# Substitutions in a nanobody against an SHSP domain-containing protein

The target is an SHSP domain-containing protein from *Holdemania massiliensis*; the sequence shown may be one domain of it. The binder is a nanobody, numbered sequentially along the chain shown. Every structure and binding outcome described here is a computer prediction, not a laboratory measurement.

Target sequence: MPDPNTRLNGEWTLPRTNQDFTIDINKNELILSGRIPETISIQQLSEDVIVINSSFISEIGLYRYELDQDHLLLYPLYRDNPEKGYITVIRPDSE

Starting design: QVQLQESGGGLVQAGGSLRLSCAASGGTDGLALMAWFRQAPGKAREFAAGIRVKSGRTDYEDSVKGRFTISRDNAKNTMYLQMNSLKPEDTAVYYCAAIFVERDEDDGLPKIVVYWGKGTQVTVSS

Predicted complex (target, then binder):
């Protein structure tokens, strides 16, 4: 098992939908913000691949990710994923 | 409890071919994805190829596209990786991963559970 990348941790926003969420990669959790928070299972499989169990991004699947301080890019690893290509998530208070 | 058994690794000259197998035991209820990861000496484990169990959709790391083919025999619960045109850079331990979605007994929520094989060595000599 690879060591968790703790740079994934913390608050993120999906700008397309304005959905806020929090990642705690050590607990394998992604928590959707809201009046009733929803916990989604995730798991890091390698330094740059995670699996996410939720339709909020897409179907359950593998994602390659790229990470800088304020941006997390998720690239679905499915052959016929012709829509959008990748998903951008940003820190909510990155200014 | 799911157990994964890899086989088919070995020593091969550059340009050669190998076929890896990963046999799963312990049932497939909840099995969503299977994948091959590899770890070269001194490097981190990296994705090589994956297949969705129900649809059969596949994906590959760029460096292996066109050379590697992942497939699955549903009746035997076995995944294969056909590796052609092997290069010294493909030298690594290859790990099978089986990704399940299972409901947690404590909270009833669907959780990802990943089972890993112990790995099989592939060595490509120049």
């Amino acid at each position: 098992m690879p060591d968790p990348n703790t740079r994934l941790n913390g608050e993120w926003t999906l700008p397309r939908t304005n959905q806020d969420f929090t990642i705690d990669i050590n607990k394998n959790e992604l928590i959707l913000s809201g009046r009733i928070p929803e916990t989604i299972s995730i798991q890091q499989l390698s330094e740059d691949v995670i699996v996410i169990n939720s339709s909020f991004i897409s179907e359950i699947g593998l994602y390659r990710y790229e990470l800088d301080q304020d941006h997390l890019l998720l690239y679905p690893l499915y052959r016929d994923n012709p829509e959008k290509g990748y998903i951008t998530v940003i820190r909510p208070d990155s200014e | 409890q799911v157990q994964l058994q890899e086989s088919g690794g070995g020593l091969v000259q550059a340009g050669g071919s190998l076929r890896l197998s990963c046999a799963a035991s312990g049932g497939t209820d909840g099995l969503a994805l299977m994948a091959w990861f590899r770890q070269a000496p001194g490097k981190a484990r990296e994705f090589a190829a994956g297949i969705r169990v129900k649809s059969g959709r596949t994906d590959y790391e760029d460096s292996v596209k066109g050379r590697f083919t992942i497939s699955r025999d549903n009746a035997k619960n076995t995944m294969y990786l056909q590796m052609n045109s092997l290069k010294p850079e493909d030298t690594a331990v290859y790990y099978c991963a089986a990704i399940f979605v299972e409901r947690d007994e404590d909270d009833g929520l669907p959780k990802i559970v990943v089972y890993w094989g112990k790995g099989t060595q592939v060595t490509v000599s120049s």

In the starting model, CDR3 residue I112 lies against the target's S41, V51, I52 and N53, and its backbone hydrogen-bonds to S41. V114 and W116 rest on L45, and V101 on N53. CDR2 faces a more polar edge: R52 forms a salt bridge with E59 and a hydrogen bond to the backbone of I60, R57 forms salt bridges with E59 and D80, and D59 sits over L77 and Y78. L33 in CDR1 covers G61 and Y78, while framework residues F37, A44 and F47 contact L45, S46, E47, V49, L62 and L77. This design is the first incumbent.

## 1. Positions 52, 100, 109 and 110

The substitutions are R52→N in CDR2 and F100→G, L109→R and P110→E in CDR3. The design comes out level with the incumbent in the prediction, which stays. N52 only grazes the target's Y78, giving up R52's links to E59 and I60. R109 gains a hydrogen bond to T39, where L109 had no steady contact. Positions 100 and 110 change little, but R57 loses E59 and V101 loses N53. The new polar contact may offset part of the lost charge pairing.

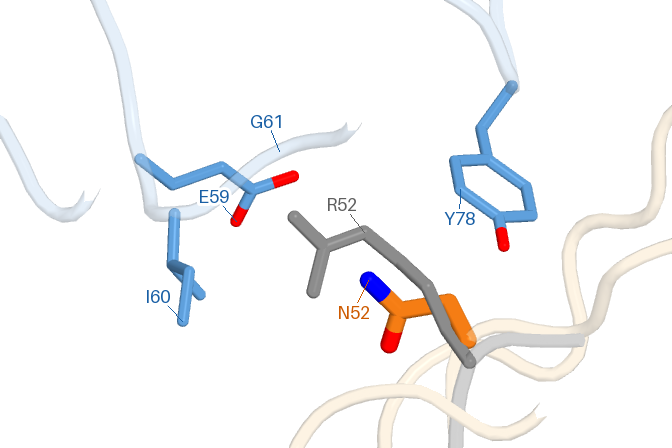
Close-up of R52→N, with the old side chain in gray, the new one in orange and target residues E59, I60, G61 and Y78 in blue. The close-ups each come from a single predicted structure, whose polar contacts are dashed; only those that persist from model to model count as bonds in the text.

## 2. Positions 35, 52, 58 and 112

This design carries A35→Y in CDR1, R52→M and T58→W in CDR2, and I112→W in CDR3. It falls far behind in the prediction, and the incumbent stays. The model gives no reliable placement, so the new contacts cannot be read. What is at stake is clearer: I112 fills a patch formed by S41, V51, I52 and N53, and R52 pairs with E59. Three bulky aromatics arriving together may simply be too large for the interface.

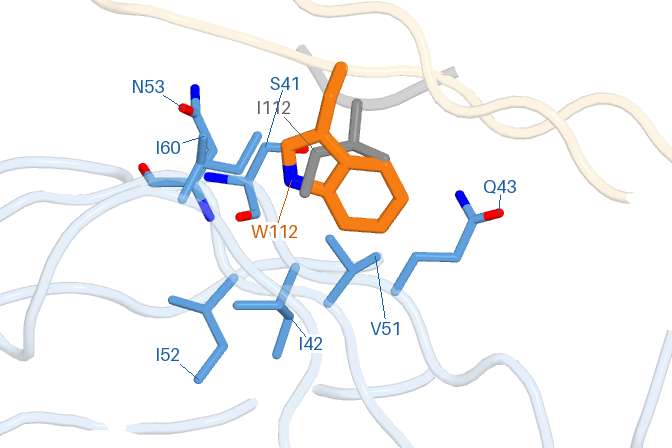
Close-up of I112→W, laid onto the earlier design's pose, with target residues S41, I42, Q43, V51, I52, N53 and I60.

## 3. Positions 52 and 110

R52→L is paired with P110→Q. The prediction again shows no real difference, and the incumbent stays. L52 rests on the target's Y78 but lacks the salt bridge with E59 and the hydrogen bond to I60. Q110 touches S41 and N53 as lightly as P110 did. L33 also loses Y78, and R57 loses E59. Leucine's nonpolar contact with Y78 may compensate for some of this.

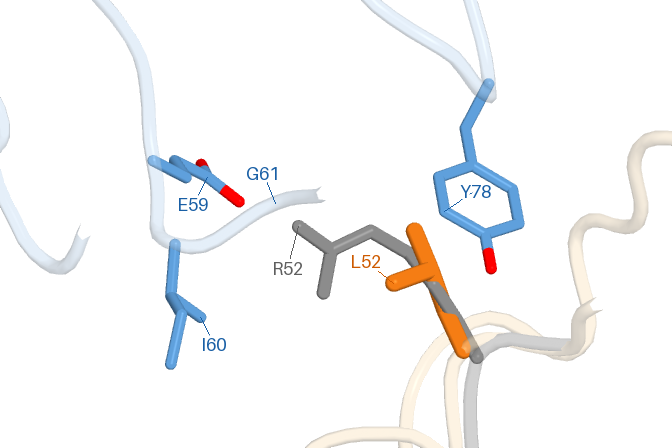
Close-up of R52→L with target residues E59, I60, G61 and Y78.

## 4. Positions 57, 58, 111 and 112

Here R57→K and T58→Q in CDR2 join K111→Q and I112→Y in CDR3. The modelled interaction becomes far weaker, and the incumbent stays. Y112 actually gains contacts, reaching I60 and adding hydrogen bonds at I52 and N53, so position 112 alone does not explain the result. K57, however, has no steady contact, whereas R57 paired with E59 and D80. Losing that charge pairing is one possible reason.

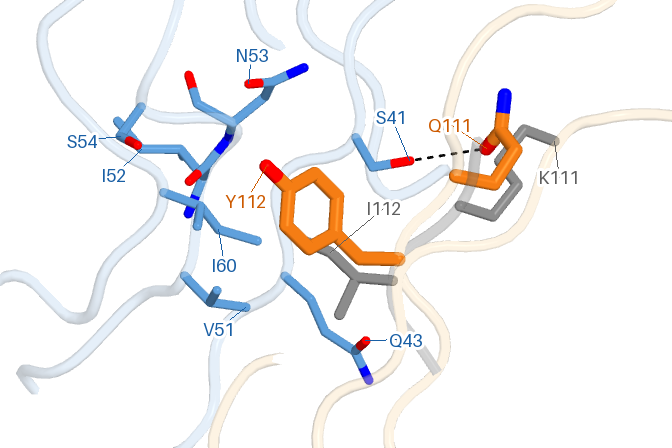
Close-up of I112→Y and K111→Q with target residues S41, Q43, V51, I52, N53, S54 and I60.

## 5. Positions 59 and 109

D59→S in CDR2 is combined with L109→Y in CDR3. This design comes out ahead in the prediction and becomes the incumbent, so both substitutions are carried forward. S59 still covers the target's L77 and Y78, but its side chain now hydrogen-bonds to the backbone of L77 rather than Y78. Y109 lies against T39 and S41, where L109 had no steady contact. The larger aromatic may help by reaching the target, though the two effects are not separated.

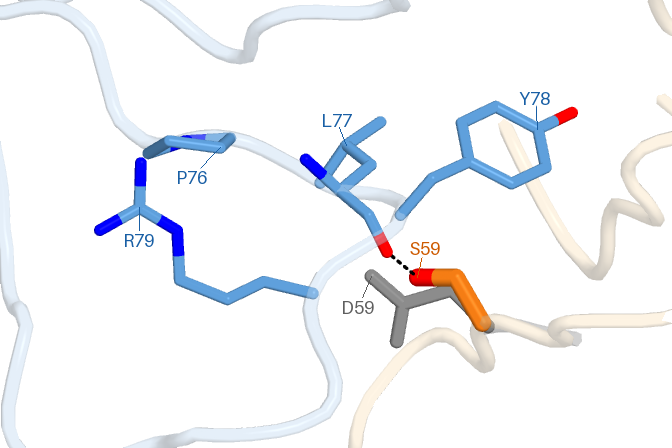
Close-up of D59→S with target residues P76, L77, Y78 and R79.

## 6. Positions 50 and 112

G50→N in CDR2 accompanies I112→V in CDR3. The two designs are level in the prediction, and the incumbent stays. V112 keeps its backbone hydrogen bond to S41 and its contact with V51 but no longer covers I52 and N53. N50 gains contact with L62 and a side-chain hydrogen bond to the backbone of L77. Elsewhere, Y109 gains a hydrogen bond to E29, while R57 loses D80 and I51 loses its backbone bond to Y78. Valine's smaller size may cost about what asparagine adds.

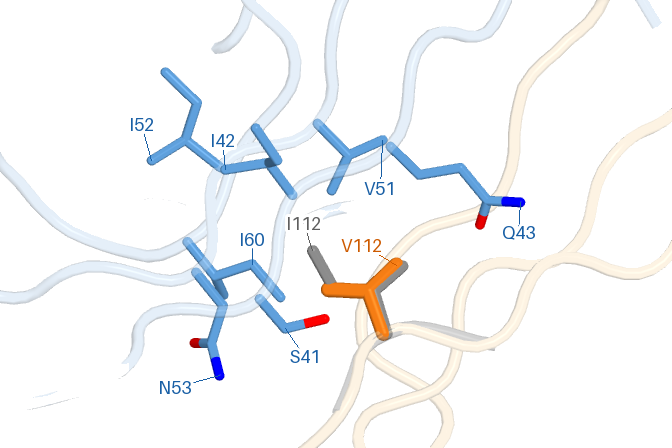
Close-up of I112→V with target residues S41, I42, Q43, V51, I52, N53 and I60.

## 7. Positions 51, 59, 109 and 114

The substitutions are I51→H and S59→K in CDR2, with Y109→L and V114→F in CDR3. The prediction puts this design far behind, and the incumbent stays. Its placement is unreliable, so only the old contacts are informative: I51's backbone bond to Y78, S59 over L77 and Y78, Y109 on T39 and S41, and V114 on L45. A long, charged lysine may suit the space beside L77 poorly, but no single change can be blamed.

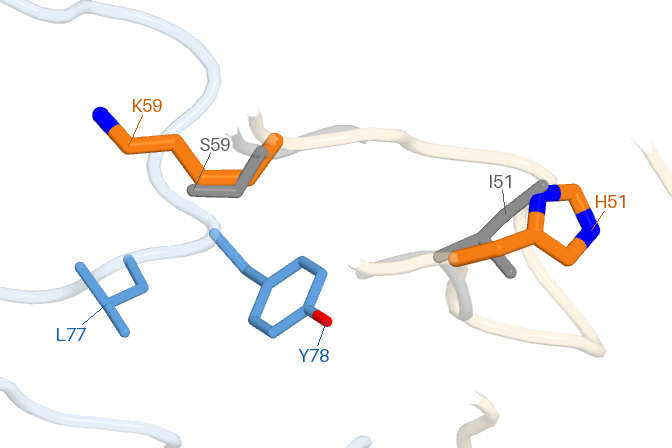
Close-up of S59→K and I51→H with target residues L77 and Y78.

## 8. Positions 52, 57, 109 and 112

R52→I and R57→K in CDR2 are tried with Y109→T and I112→L in CDR3. The modelled interaction gets weaker, and the incumbent stays. I52 touches only Y78, without R52's links to E59 and I60. K57 keeps the salt bridge with E59 but not the one with D80. T109 has no steady contact, and L112 loses the backbone bond to S41 despite reaching I60. Threonine may be too small to replace Y109's contact with T39 and S41.

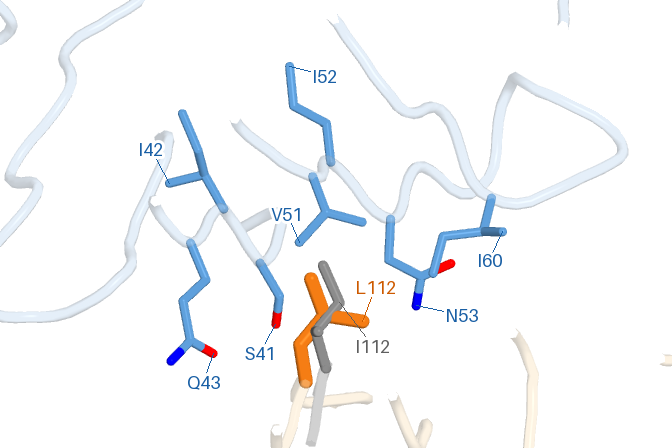
Close-up of I112→L with target residues S41, I42, Q43, V51, I52, N53 and I60.

## 9. Positions 33, 51, 52 and 101

L33→M, I51→R, R52→K and V101→A are made together. This design comes out behind in the prediction, and the incumbent stays. M33 exchanges G61 for I60 while still covering L62 and Y78. R51 keeps the backbone bond to Y78, and K52 keeps both polar links but loses its contact along E59. A101 just brushes N53 and I60, where V101 rested firmly on N53. Alanine's smaller side chain may contribute to the deficit.

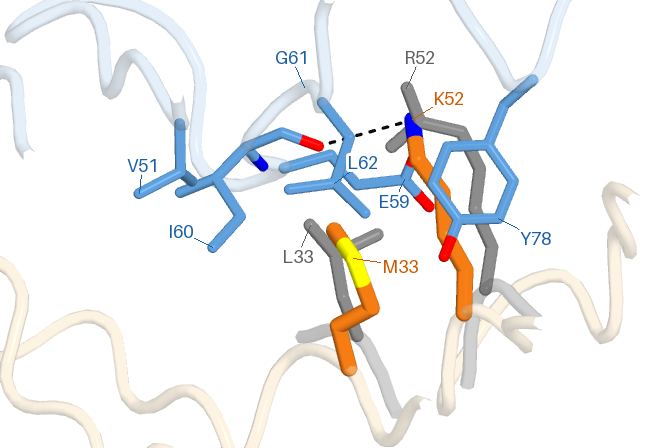
Close-up of L33→M and R52→K with target residues V51, E59, I60, G61, L62 and Y78.

## 10. Positions 33 and 59

L33→F in CDR1 is paired with S59→I in CDR2. The result is a tie in the prediction, and the incumbent stays. F33 exchanges Y78 for I60 while retaining G61 and L62. I59 still lies on L77 but gives up S59's contact with Y78 and its hydrogen bond to the backbone of L77. The aromatic's broader nonpolar contact may balance that lost hydrogen bond.

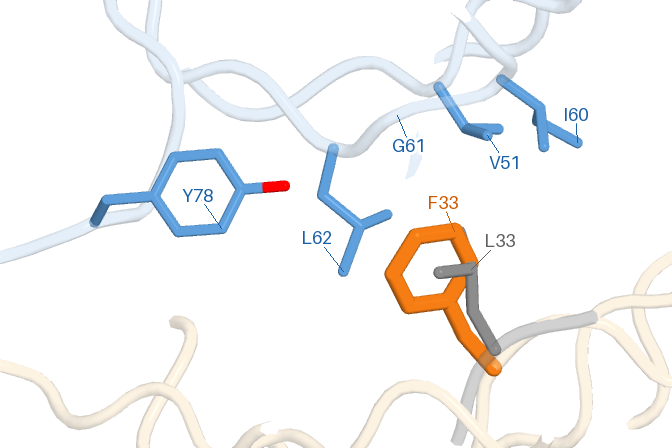
Close-up of L33→F with target residues V51, I60, G61, L62 and Y78.

## 11. Positions 99 and 109

Both substitutions are in CDR3: I99→Y and Y109→L. The design drops far behind in the prediction, and the incumbent stays. No dependable placement emerges. I99 had lightly touched the target's L45, V51 and L62, and Y109 had rested on T39 and S41. Leucine was already present at 109 in the starting design, which was placed, so tyrosine's bulk at 99 is the likelier problem.

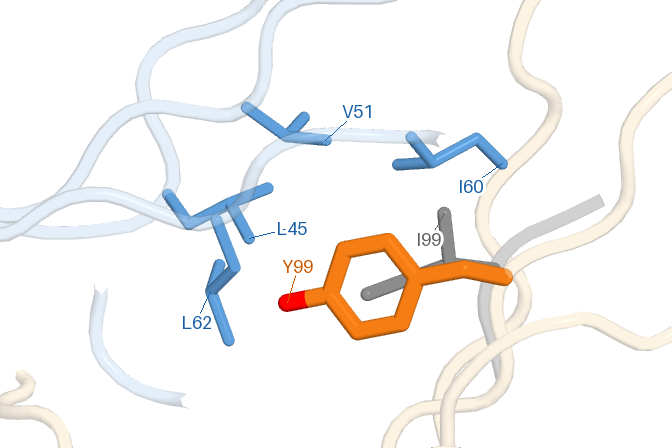
Close-up of I99→Y with target residues L45, V51, I60 and L62.

## 12. Positions 33, 50, 102 and 110

L33→F and G50→N are combined with E102→R and P110→E in CDR3. The modelled interaction gets stronger; this design becomes the incumbent, and all four substitutions are carried forward. F33 covers I60, G61 and L62. N50 rests on L62 and hydrogen-bonds to the backbone of L77. E110's backbone bonds to N53, while R102, like E102, has no steady contact. I51 loses its backbone bond to Y78, but R52 keeps its polar links. Extra nonpolar contact from F33 may help, though the credit remains shared.

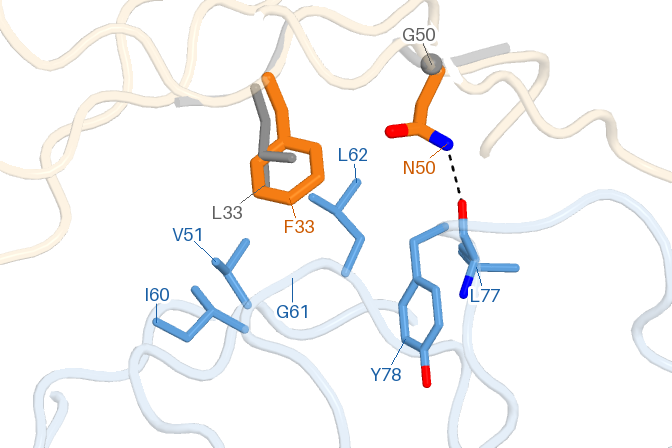
Close-up of L33→F and G50→N with target residues V51, I60, G61, L62, L77 and Y78.

## 13. Positions 57, 59, 99 and 109

R57→Y, S59→Q, I99→K and Y109→L are introduced together. This design comes out far behind in the prediction, and the incumbent stays. With no trustworthy placement, the new contacts are unknown. The incumbent has R57 paired with E59, S59 on L77 and R79, I99 on V51, and Y109 on T39 and S41. Putting lysine's charge beside nonpolar V51 is one plausible cost among several.

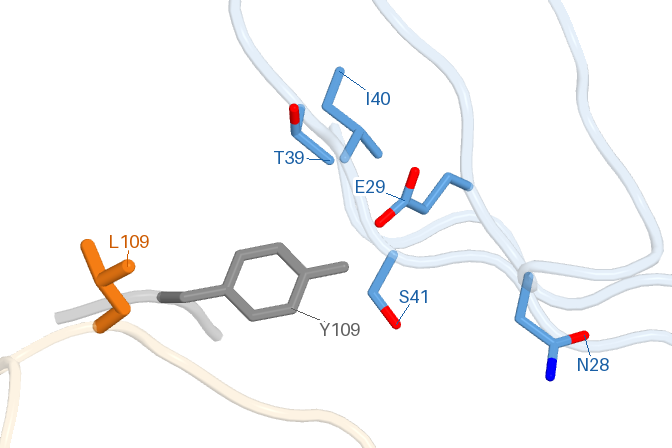
Close-up of Y109→L, laid onto the earlier design's pose, with target residues N28, E29, T39, I40 and S41.

## 14. Positions 33 and 110

F33→L reverses an earlier change, and E110→K accompanies it. The modelled interaction becomes weaker, and the incumbent stays. L33 retains G61 and L62 but loses I60. K110 skims S41 and N53 without the backbone bond to N53 seen at E110, and S59 loses L77. The smaller, non-aromatic side chain at 33 may explain part of the drop.

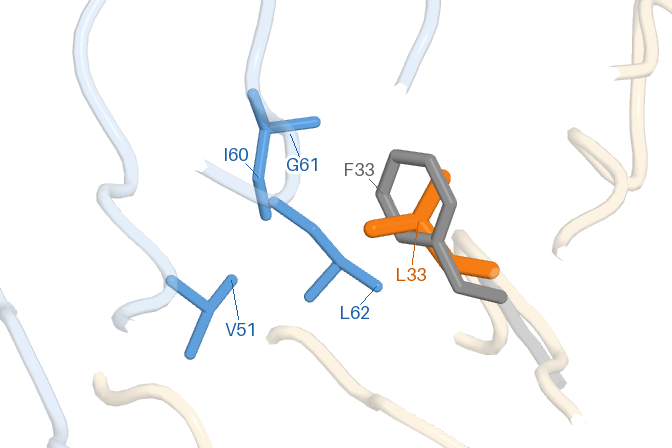
Close-up of F33→L with target residues V51, I60, G61 and L62.

## 15. Positions 52, 59, 99 and 111

The set is R52→K, S59→R, I99→L and K111→A. The design lands far behind in the prediction, and the incumbent stays. K52 keeps the salt bridge with E59 but loses the hydrogen bond to I60. R59 reaches P82 and the backbone of R79, and L99 adds L62 to V51; A111 changes little. Meanwhile N50 loses L62, R57 loses E59 and V101 loses N53. Arginine's length at 59 may disturb its surroundings, but the contacts do not settle the cause.

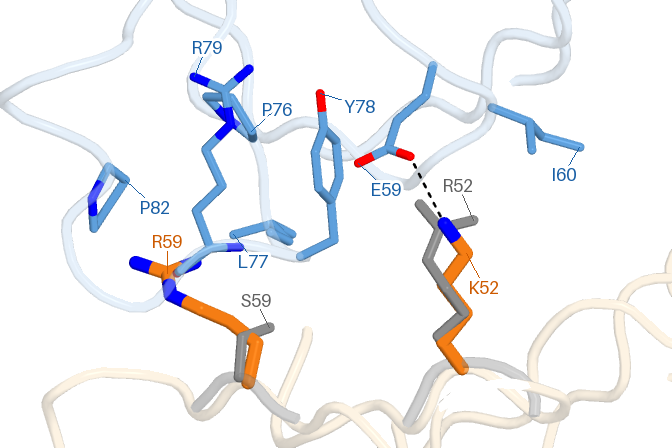
Close-up of S59→R and R52→K with target residues E59, I60, P76, L77, Y78, R79 and P82.

## 16. Positions 111 and 112

K111→Q and I112→Y return as a pair. The prediction again places them far behind, and the incumbent stays. Q111 still makes only light contact. Y112 holds V51 and N53 and adds I52, but loses Q43 and the backbone bond to S41. F33 also loses G61, R52 loses I60 and R57 loses E59. Tyrosine's extra size is a plausible cause, although K111→Q has accompanied it both times.

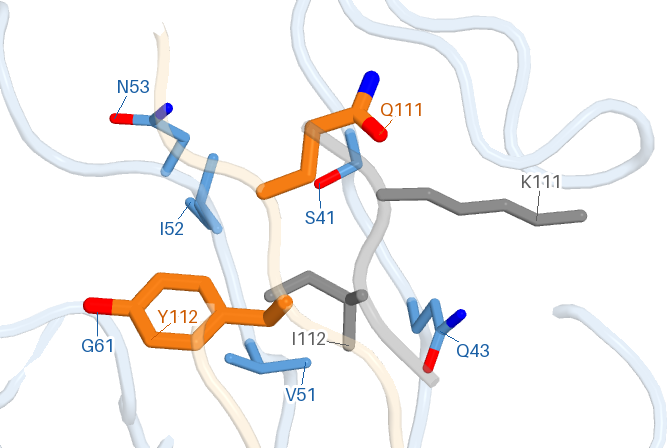
Close-up of I112→Y and K111→Q with target residues S41, Q43, V51, I52, N53 and G61.

## 17. Positions 33, 52, 110 and 114

This design combines F33→N, R52→I, E110→N and V114→Y. It comes out far behind in the prediction, and the incumbent stays. N33 and I52 make no steady contact, abandoning F33's nonpolar patch and R52's polar links. N110 loses the backbone bond to N53. Y114 gains Q44 while keeping Q43 and L45, which evidently does not compensate. Small, polar asparagine may be a poor substitute for phenylalanine beside I60 and L62.

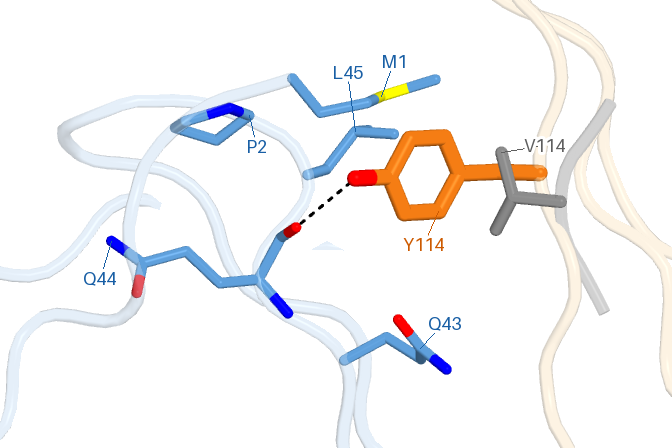
Close-up of V114→Y with target residues M1, P2, Q43, Q44 and L45.

## The final design

The overall best is the design from section 12, predicted to be far better than the start. It carries L33→F, G50→N, D59→S, E102→R, L109→Y and P110→E.

Final design: QVQLQESGGGLVQAGGSLRLSCAASGGTDGLAFMAWFRQAPGKAREFAANIRVKSGRTSYEDSVKGRFTISRDNAKNTMYLQMNSLKPEDTAVYYCAAIFVRRDEDDGYEKIVVYWGKGTQVTVSS

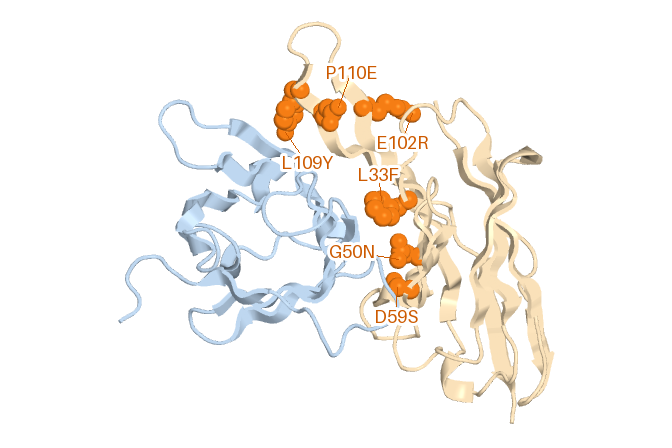
The whole final complex, with the target in pale blue, the binder in pale orange and the side chains that differ from the start as orange spheres.

## What this target wants from a binder

The predictions favor a compact nonpolar side chain at 112, against S41, V51 and N53. Isoleucine serves best, valine is tolerated alongside G50→N, and designs with tyrosine or tryptophan fall far behind. Isoleucine is also the safest choice at 99, though every alternative there came with other changes. Valine at 114 suits L45; designs with larger aromatics there fare badly, again in mixed company.

At 33, a nonpolar side chain is needed against I60, G61 and L62. Phenylalanine appears in the best design, while asparagine appears in a much weaker one. Tyrosine at 109 is favored for its contact with T39 and S41, and asparagine at 50 for its links to L62 and L77, but neither is isolated.

Serine suits position 59, beside L77. Isoleucine is tolerated there with L33→F, whereas designs with lysine, glutamine or arginine drop sharply. Arginine at 57 is worth keeping opposite E59. Arginine at 52 also pairs with E59, yet the starting design tolerates asparagine or leucine there, so that link looks helpful rather than essential. Above all, gaining contacts is not enough: bulk at 112 or length at 59 can add them and still accompany a much weaker prediction.